# A nanobody against a clostridial sigma-70 region 4 protein

A loop phenylalanine, its aromatic ring surrounded by binder side chains, is the most distinctive residue of this site. The target is an RNA polymerase sigma factor 70 region 4 type 2 domain-containing protein from Clostridia, possibly a single domain of it, and the binder is a nanobody. All structures and effects on binding are computed from a model's assessment of the interface, not measured.

Target sequence: MKSGLNIDNEIIFFAYKFAYRLCGNRKAAEKLVEFSIEGHYKHCQDNSLLLLKGIWQEFVKYYGFIEFQEGAEVQKILLSLPVQLRCGVILKDIFKYDYEQIAQVLSITPQEVQKIVAQGRRRVVASRKMLTEETIKG

Starting nanobody: QVQLVEYGGGSVQAGGYLRLSCVASGSTSSITATGWYRQAPGKERELVASITDDDRTNYADSVKGRFTISRDNAKNTVYLQMNSLKPEDTAVYYCAANLRTDPGKKYWGQGTQVTVSS

The two are predicted to dock like this:
């Protein structure tokens, strides 16, 4: 069926974008997507949240055992976050999911998601504020 | 929570071999990947090899073909077979593990010294 094939290509690009935001390394992101698609593809054809959950689980498995490299300025701030806070901010502020959807991805409660996103946002703001203050007072 | 203990470090001559063991205890069923790092004096800690709970392996370029990582689930043990050792392999070797239940936190052993003399 042609719609299934089209969905597969879009889902691969979607998964890669998420994986890249997590690890900041193109080869690492490609590996995460590969491992996640093999394990989750049939169950994720029409459910992108299950695919993102799989990518998150593989990322946690391989953390520190796959090289992570530099990215853009915003990516560097994201990479400075503890991984659970990083994932929460990515899903909430970049992908625009609600707390219930993020809870499904992270396998935690929506209340825990709310705390994670708030903490991640505070660290992002603090990092940007510190850079601005250093430039002005400099 | 897990505890990791390294065994098998020591001194050998260049060209020799050693086998390191990393024995895990505690919540070992939560371990998704285990690996070996090393830190030479004055250098940053670097990844040497890793193995996942589904037996996928990864090696640093500097050790490919000389080192082999493996695991024995029944003994909660991960091994690093180090062949054709060089003085450049001299370092403290650390075992590390990732747990499914504690994202982003690495659990570390205390380290074991490996010294390769000319």
């Amino acid at each position: 069926m042609k719609s299934g094939l089209n969905i597969d290509n879009e889902i691969i690009f979607f998964a890669y974008k998420f994986a890249y935001r997590l690890c900041g390394n193109r080869k690492a992101a490609e590996k995460l997507v590969e491992f996640s698609i093999e394990g989750h593809y049939k169950h994720c054809q029409d459910n992108s949240l299950l695919l993102l959950k799989g990518i998150w689980q593989e990322f946690v498995k391989y953390y520190g055992f796959i090289e992570f490299q530099e990215g853009a300025e915003v990516q560097k701030i994201l990479l400075s976050l503890p991984v659970q806070l990083r994932c929460g901010v990515i899903l909430k502020d970049i992908f625009k999911y609600d707390y219930e959807q993020i809870a499904q991805v992270l396998s935690i409660t929506p209340q825990e998601v709310q705390k994670i996103v708030a903490q991640g946002r505070r660290r992002v703001v603090a990092s940007r504020k510190m850079l601005t203050e250093e430039t002005i007072k400099g | 929570q897990v505890q990791l203990v390294e065994y098998g470090g020591g001194s050998v001559q260049a060209g020799g071999y050693l086998r390191l063991s990393c024995v895990a205890s505690g919540s070992t069923s939560s371990i998704t990947a285990t690996g070996w790092y090393r830190q030479a004096p004055g250098k940053e800690r670097e990844l040497v090899a890793s193995i996942t709970d589904d037996d996928r392996t990864n090696y640093a370029d500097s050790v490919k073909g000389r080192f082999t990582i493996s695991r024995d689930n029944a003994k909660n043990t991960v091994y690093l077979q180090m062949n054709s050792l060089k003085p450049e392999d001299t370092a403290v070797y650390y075992c590390a593990a990732n747990l499914r239940t504690d994202p982003g936190k690495k659990y570390w052993g205390q380290g074991t010294q490996v010294t390769v003399s000319s």

Numbering runs sequentially along each chain and follows no antibody scheme. Each mutant is made from and compared with the current lead, initially the starting nanobody.

## CDR1 beside target Lys61 and Phe65

T34A shortens a threonine that only grazes target Phe65. Predicted affinity falls, and the binder cannot be placed reliably. So marginal a contact does not explain the loss; the threonine may support the shape of CDR1.

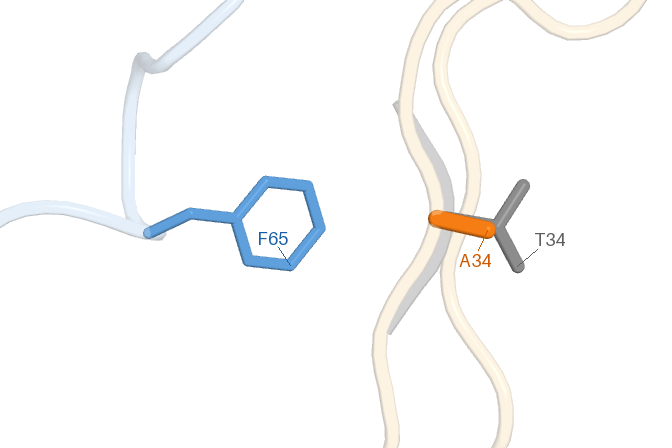
T34A overlaid on the earlier pose near target Phe65, with the old side chain gray, the new one orange and the target blue. Only one of the repeated predictions is pictured each time, with dashes for its possible hydrogen bonds; a bond that most other predictions lack is treated as absent in the text.

T32I+T34S alters the same threonine along with binder Thr32, which rests against target Lys61. Predicted affinity is essentially unchanged, and neither mutation is kept. Ile32 also reaches target Val60, and binder Ala96 meets Phe65, without net benefit.

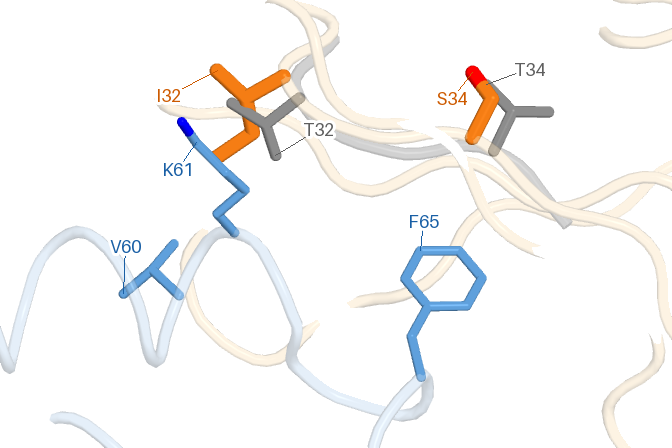
T32I+T34S with target Val60, Lys61 and Phe65.

## CDR3 against the target backbone

N98P replaces an asparagine that lies against target Phe65 and hydrogen-bonds to the backbone of Val60, Lys61 and Tyr63. The mutation is predicted to diminish binding and is dropped. No dependable pose emerges, perhaps because proline restricts the loop and reaches little of the target.

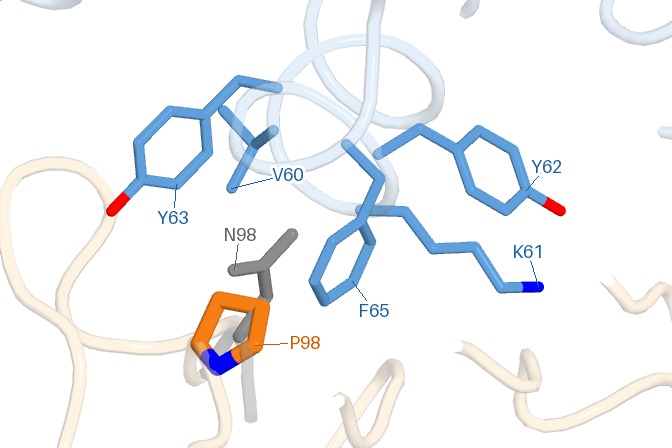
N98P with target Val60 through Tyr63 and Phe65.

N98L exchanges that hydrogen-bonding asparagine for a nonpolar residue of similar size. Predicted affinity is far higher, and this mutant becomes the current lead. Leu98 sits against target Gly64 and Phe65. The asparagine's hydrogen bonds disappear, as do those from binder Tyr37 and Lys106, suggesting that burying hydrophobic surface matters more here.

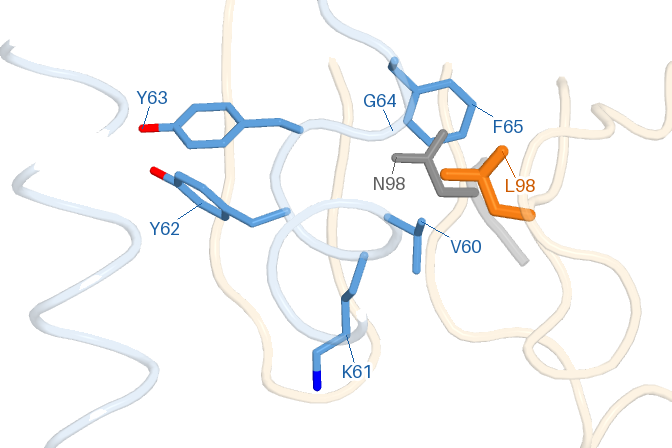
N98L with target Val60 through Phe65.

## CDR1 and CDR3 around target Val60

T32I+A33S changes binder Thr32, which touches target Lys61, and Ala33, which touches target Phe65. Predicted affinity rises, and both mutations are carried forward. Ile32 adds target Val60, Ser33 hydrogen-bonds to the Lys61 backbone, and binder Asn58 engages target Tyr62, although binder Asp54 loses a salt bridge to Lys61. Since Ile32 brings no gain alongside Ser34, Ser33 is a plausible contributor, but this pair does not isolate it.

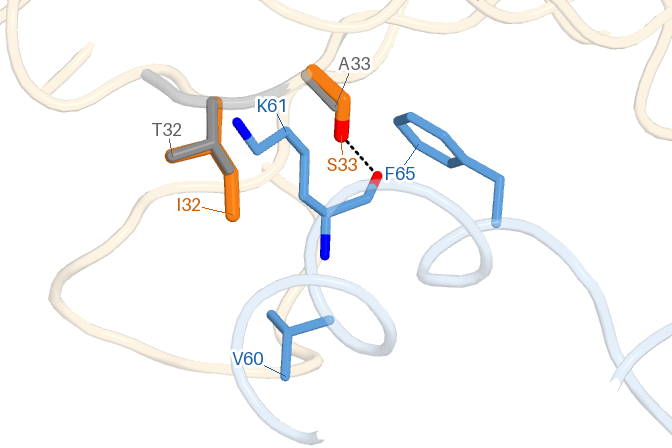
T32I+A33S with target Val60, Lys61 and Phe65.

G35A adds a methyl group to a CDR1 glycine that scarcely reaches target Phe65. The mutant is comparable by the score and is not retained. Ala35 does meet the ring, but the contact appears too small to matter alone.

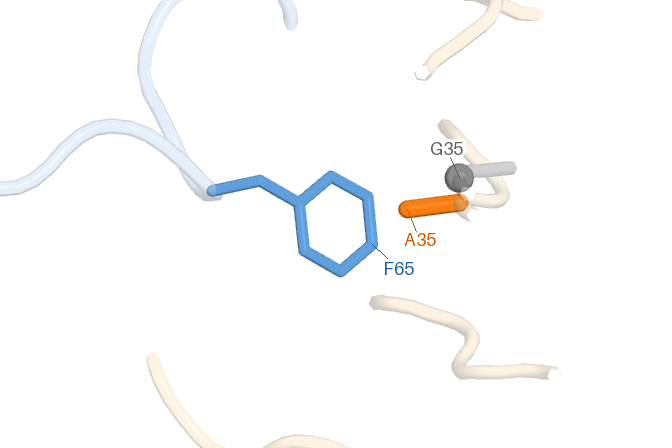
G35A with target Phe65.

G104R puts a long, charged side chain on a CDR3 glycine that skims target Val60 and Val83. Predicted affinity is lower, so the glycine stays. Arg104 contacts target Gln84 and binder Leu47 gains target Ile66, but binder Ile32 leaves Val60 and Pro103 leaves target Trp56. The arginine may unsettle nearby hydrophobic packing.

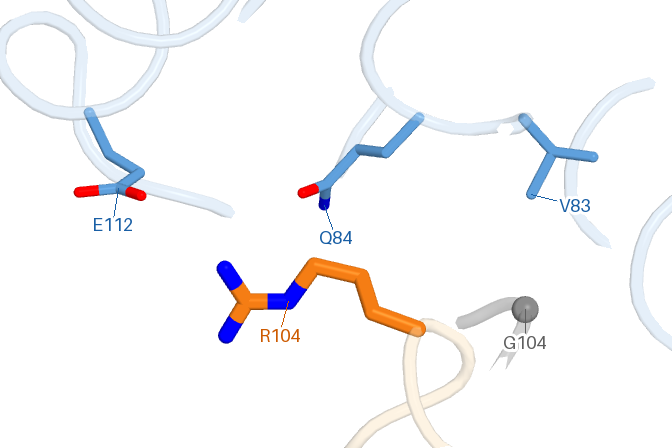
G104R with target Val83, Gln84 and Glu112.

## The loops around target Tyr62 and Phe65

S50T+N58T+K106P alters binder Ser50 and Lys106, both against target Phe65, and Asn58 in CDR2, which hydrogen-bonds to the backbone and side chain of target Tyr62. The combination is inferior by the score and is set aside. Thr50 keeps its contact, Thr58 touches Tyr62 without either bond, and Pro106 has no persistent partner. The missing bonds are one possible cause.

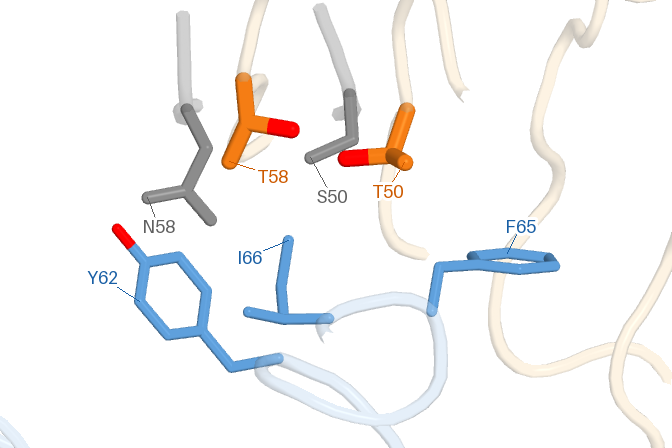
S50T and N58T with target Tyr62, Phe65 and Ile66.

S33D+L98Y+P103G replaces the serine bonded to target Lys61, the leucine on target Gly64 and Phe65, and the proline on target Trp56 and Val60. Predicted affinity falls sharply, and the current lead stands. With no trustworthy pose, the effects of added charge, bulk and flexibility cannot be separated.

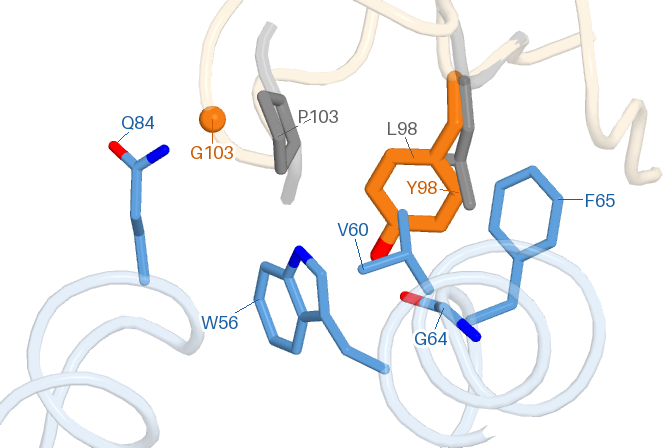
L98Y and P103G overlaid on the earlier pose, with target Trp56, Val60, Gly64, Phe65 and Gln84.

G35A+L98M+T101R revisits binder Gly35, at the fringe of target Phe65, and Leu98, on Gly64 and Phe65, and also changes Thr101, which has no lasting contact. Together these are predicted to boost binding, and all three enter the current lead. Ala35 meets Phe65, Met98 additionally reaches target Val60, and Arg101 remains unengaged. Binder Asn58 gains target Ile66, while Ser50 and Ala96 withdraw from Phe65. Flexible methionine may fit this surface more fully, although its contribution is not isolated.

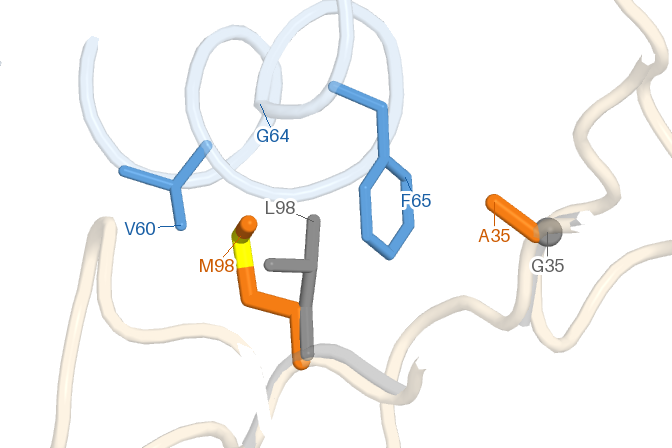
G35A and L98M with target Val60, Gly64 and Phe65.

S33V+T52S+R56Y changes the serine bonded to target Lys61 and two CDR2 residues. Thr52 touches target Lys61 and Tyr62, while Arg56 lies against target Phe35 and Tyr62 and forms a salt bridge with target Glu58. Predicted affinity is much lower, and the mutant is discarded. Val33 keeps only Phe65, Ser52 only Lys61 and Tyr56 only Tyr62. Binder Asp54 takes over a bond to Tyr62 from Asn58, which apparently cannot offset the lost salt bridge, backbone bond and packing.

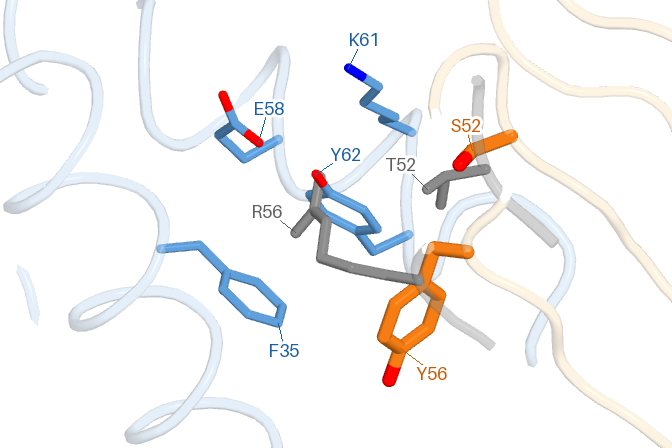
T52S and R56Y with target Phe35, Glu58, Lys61 and Tyr62.

## CDR1 and its neighbors along target Val60 to Ile66

T34S+M98P alters the threonine that brushes target Phe65 and the methionine spanning target Val60, Gly64 and Phe65. The pair is predicted to diminish binding and is not adopted. Ser34 stays peripheral and Pro98 retains only Phe65. Reduced coverage may be responsible, despite a new backbone hydrogen bond from binder Arg101 to target Gln84.

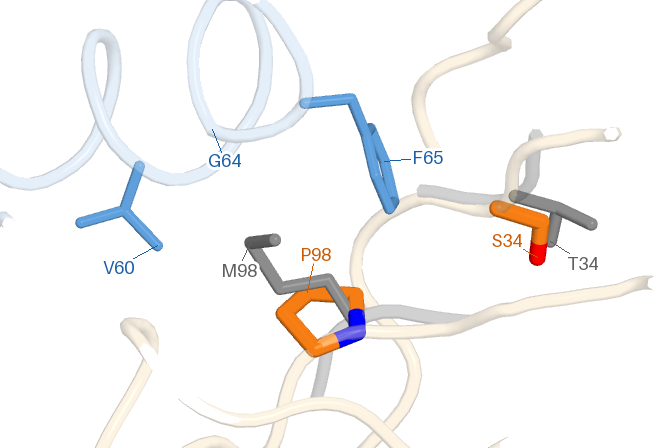
T34S+M98P with target Val60, Gly64 and Phe65.

S33A+K106L replaces two binder residues touching target Phe65, of which Ser33 also bonds to the Lys61 backbone. Predicted affinity falls, leaving the current lead in place. Both new residues still touch the ring, but the hydrogen bond is gone and binder Ile32 loses target Val60. The missing hydroxyl is a likely factor, though Leu106 may contribute.

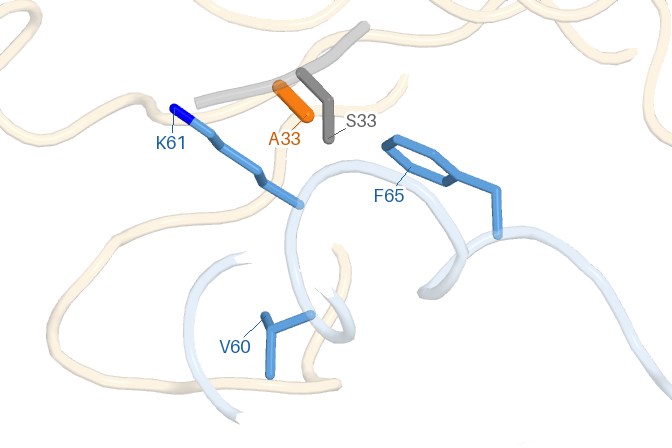
S33A with target Val60, Lys61 and Phe65.

S33G alone removes that serine side chain from between target Lys61 and Phe65. The mutant is far inferior by the score, so Ser33 remains. Gly33 lacks the hydrogen bond and hardly reaches the ring; binder Ile32 again loses Val60, and Asn58 loses a bond to target Tyr62. Serine probably both anchors CDR1 and steadies neighboring contacts.

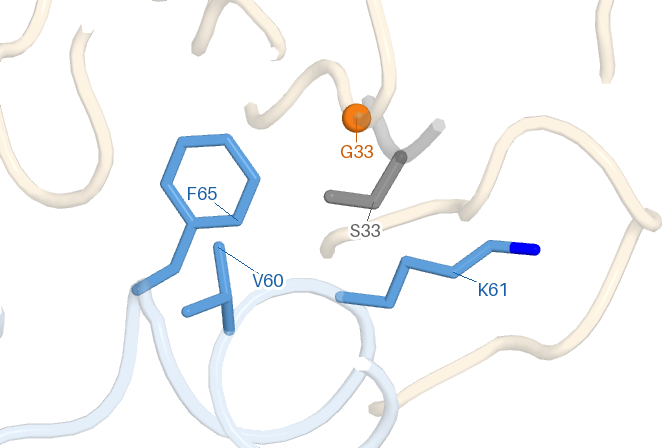
S33G with target Val60, Lys61 and Phe65.

A35L+N58A enlarges the alanine against target Phe65 and truncates the asparagine that holds target Tyr62 and touches Ile66. Predicted affinity falls steeply, and neither mutation is kept. The binder has no reliable placement; crowding of the ring, lost hydrogen bonds or both could be responsible.

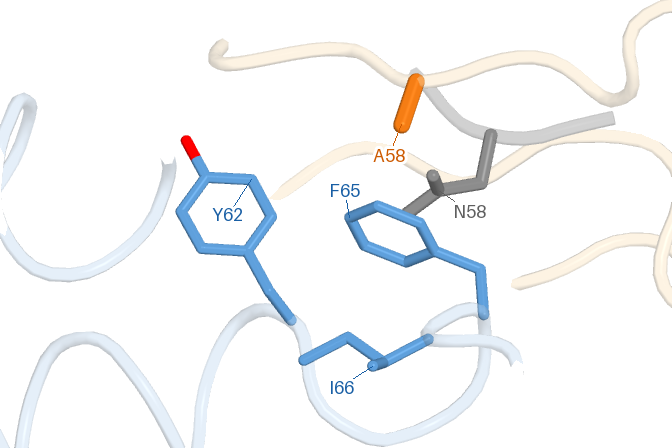
N58A with target Tyr62, Phe65 and Ile66.

A97I enlarges a CDR3 alanine in glancing contact with target Phe65. Predicted affinity holds about level, and the current lead is unchanged. Ile97 is equally peripheral, suggesting that its extra bulk points away from the interface.

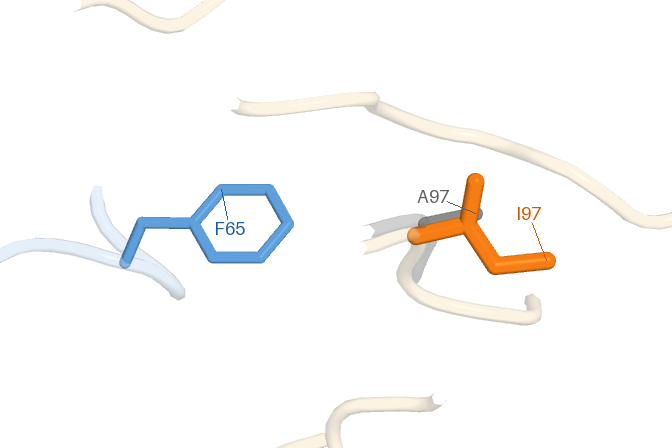
A97I with target Phe65.

## The whole interface

The best design carries T32I+A33S+G35A+N98M+T101R. Its predicted affinity is far higher than that of the starting nanobody, and its interface is modelled with confidence.

Final nanobody: QVQLVEYGGGSVQAGGYLRLSCVASGSTSSIISTAWYRQAPGKERELVASITDDDRTNYADSVKGRFTISRDNAKNTVYLQMNSLKPEDTAVYYCAAMLRRDPGKKYWGQGTQVTVSS

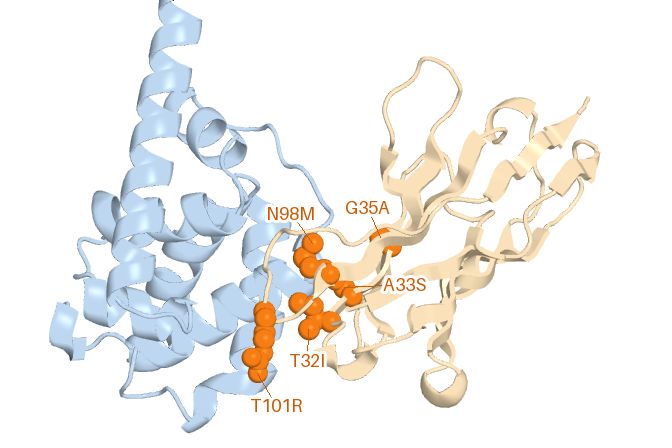
The final complex, with the target pale blue, the binder pale orange and side chains that differ from the start as orange spheres.

The predictions favor a close, largely nonpolar enclosure of target Phe65, built from binder Ala35, Tyr37, Leu47 and Met98, with Ser33 and Lys106 alongside. The clearest gain comes from an aliphatic side chain at binder position 98, with leucine favored on its own and methionine in combination. Binder Ile32 and Pro103 extend the packing over target Val60, and Pro103 also covers target Trp56.

Around this core, the predictions favor a small hydrogen-bond donor, serine, at binder position 33, facing the target Lys61 backbone. They also favor keeping binder Asn58 against target Tyr62 and binder Arg56 against target Glu58, although that evidence comes from combined mutations. The salt bridge from binder Asp53 to Lys61 is present but untested.

In the binder, the predictions disfavor glycine at 33, alanine at 34, proline at 98 and arginine at 104. Leucine at 35 and tyrosine at 98 also merit caution, though each appears only alongside other mutations.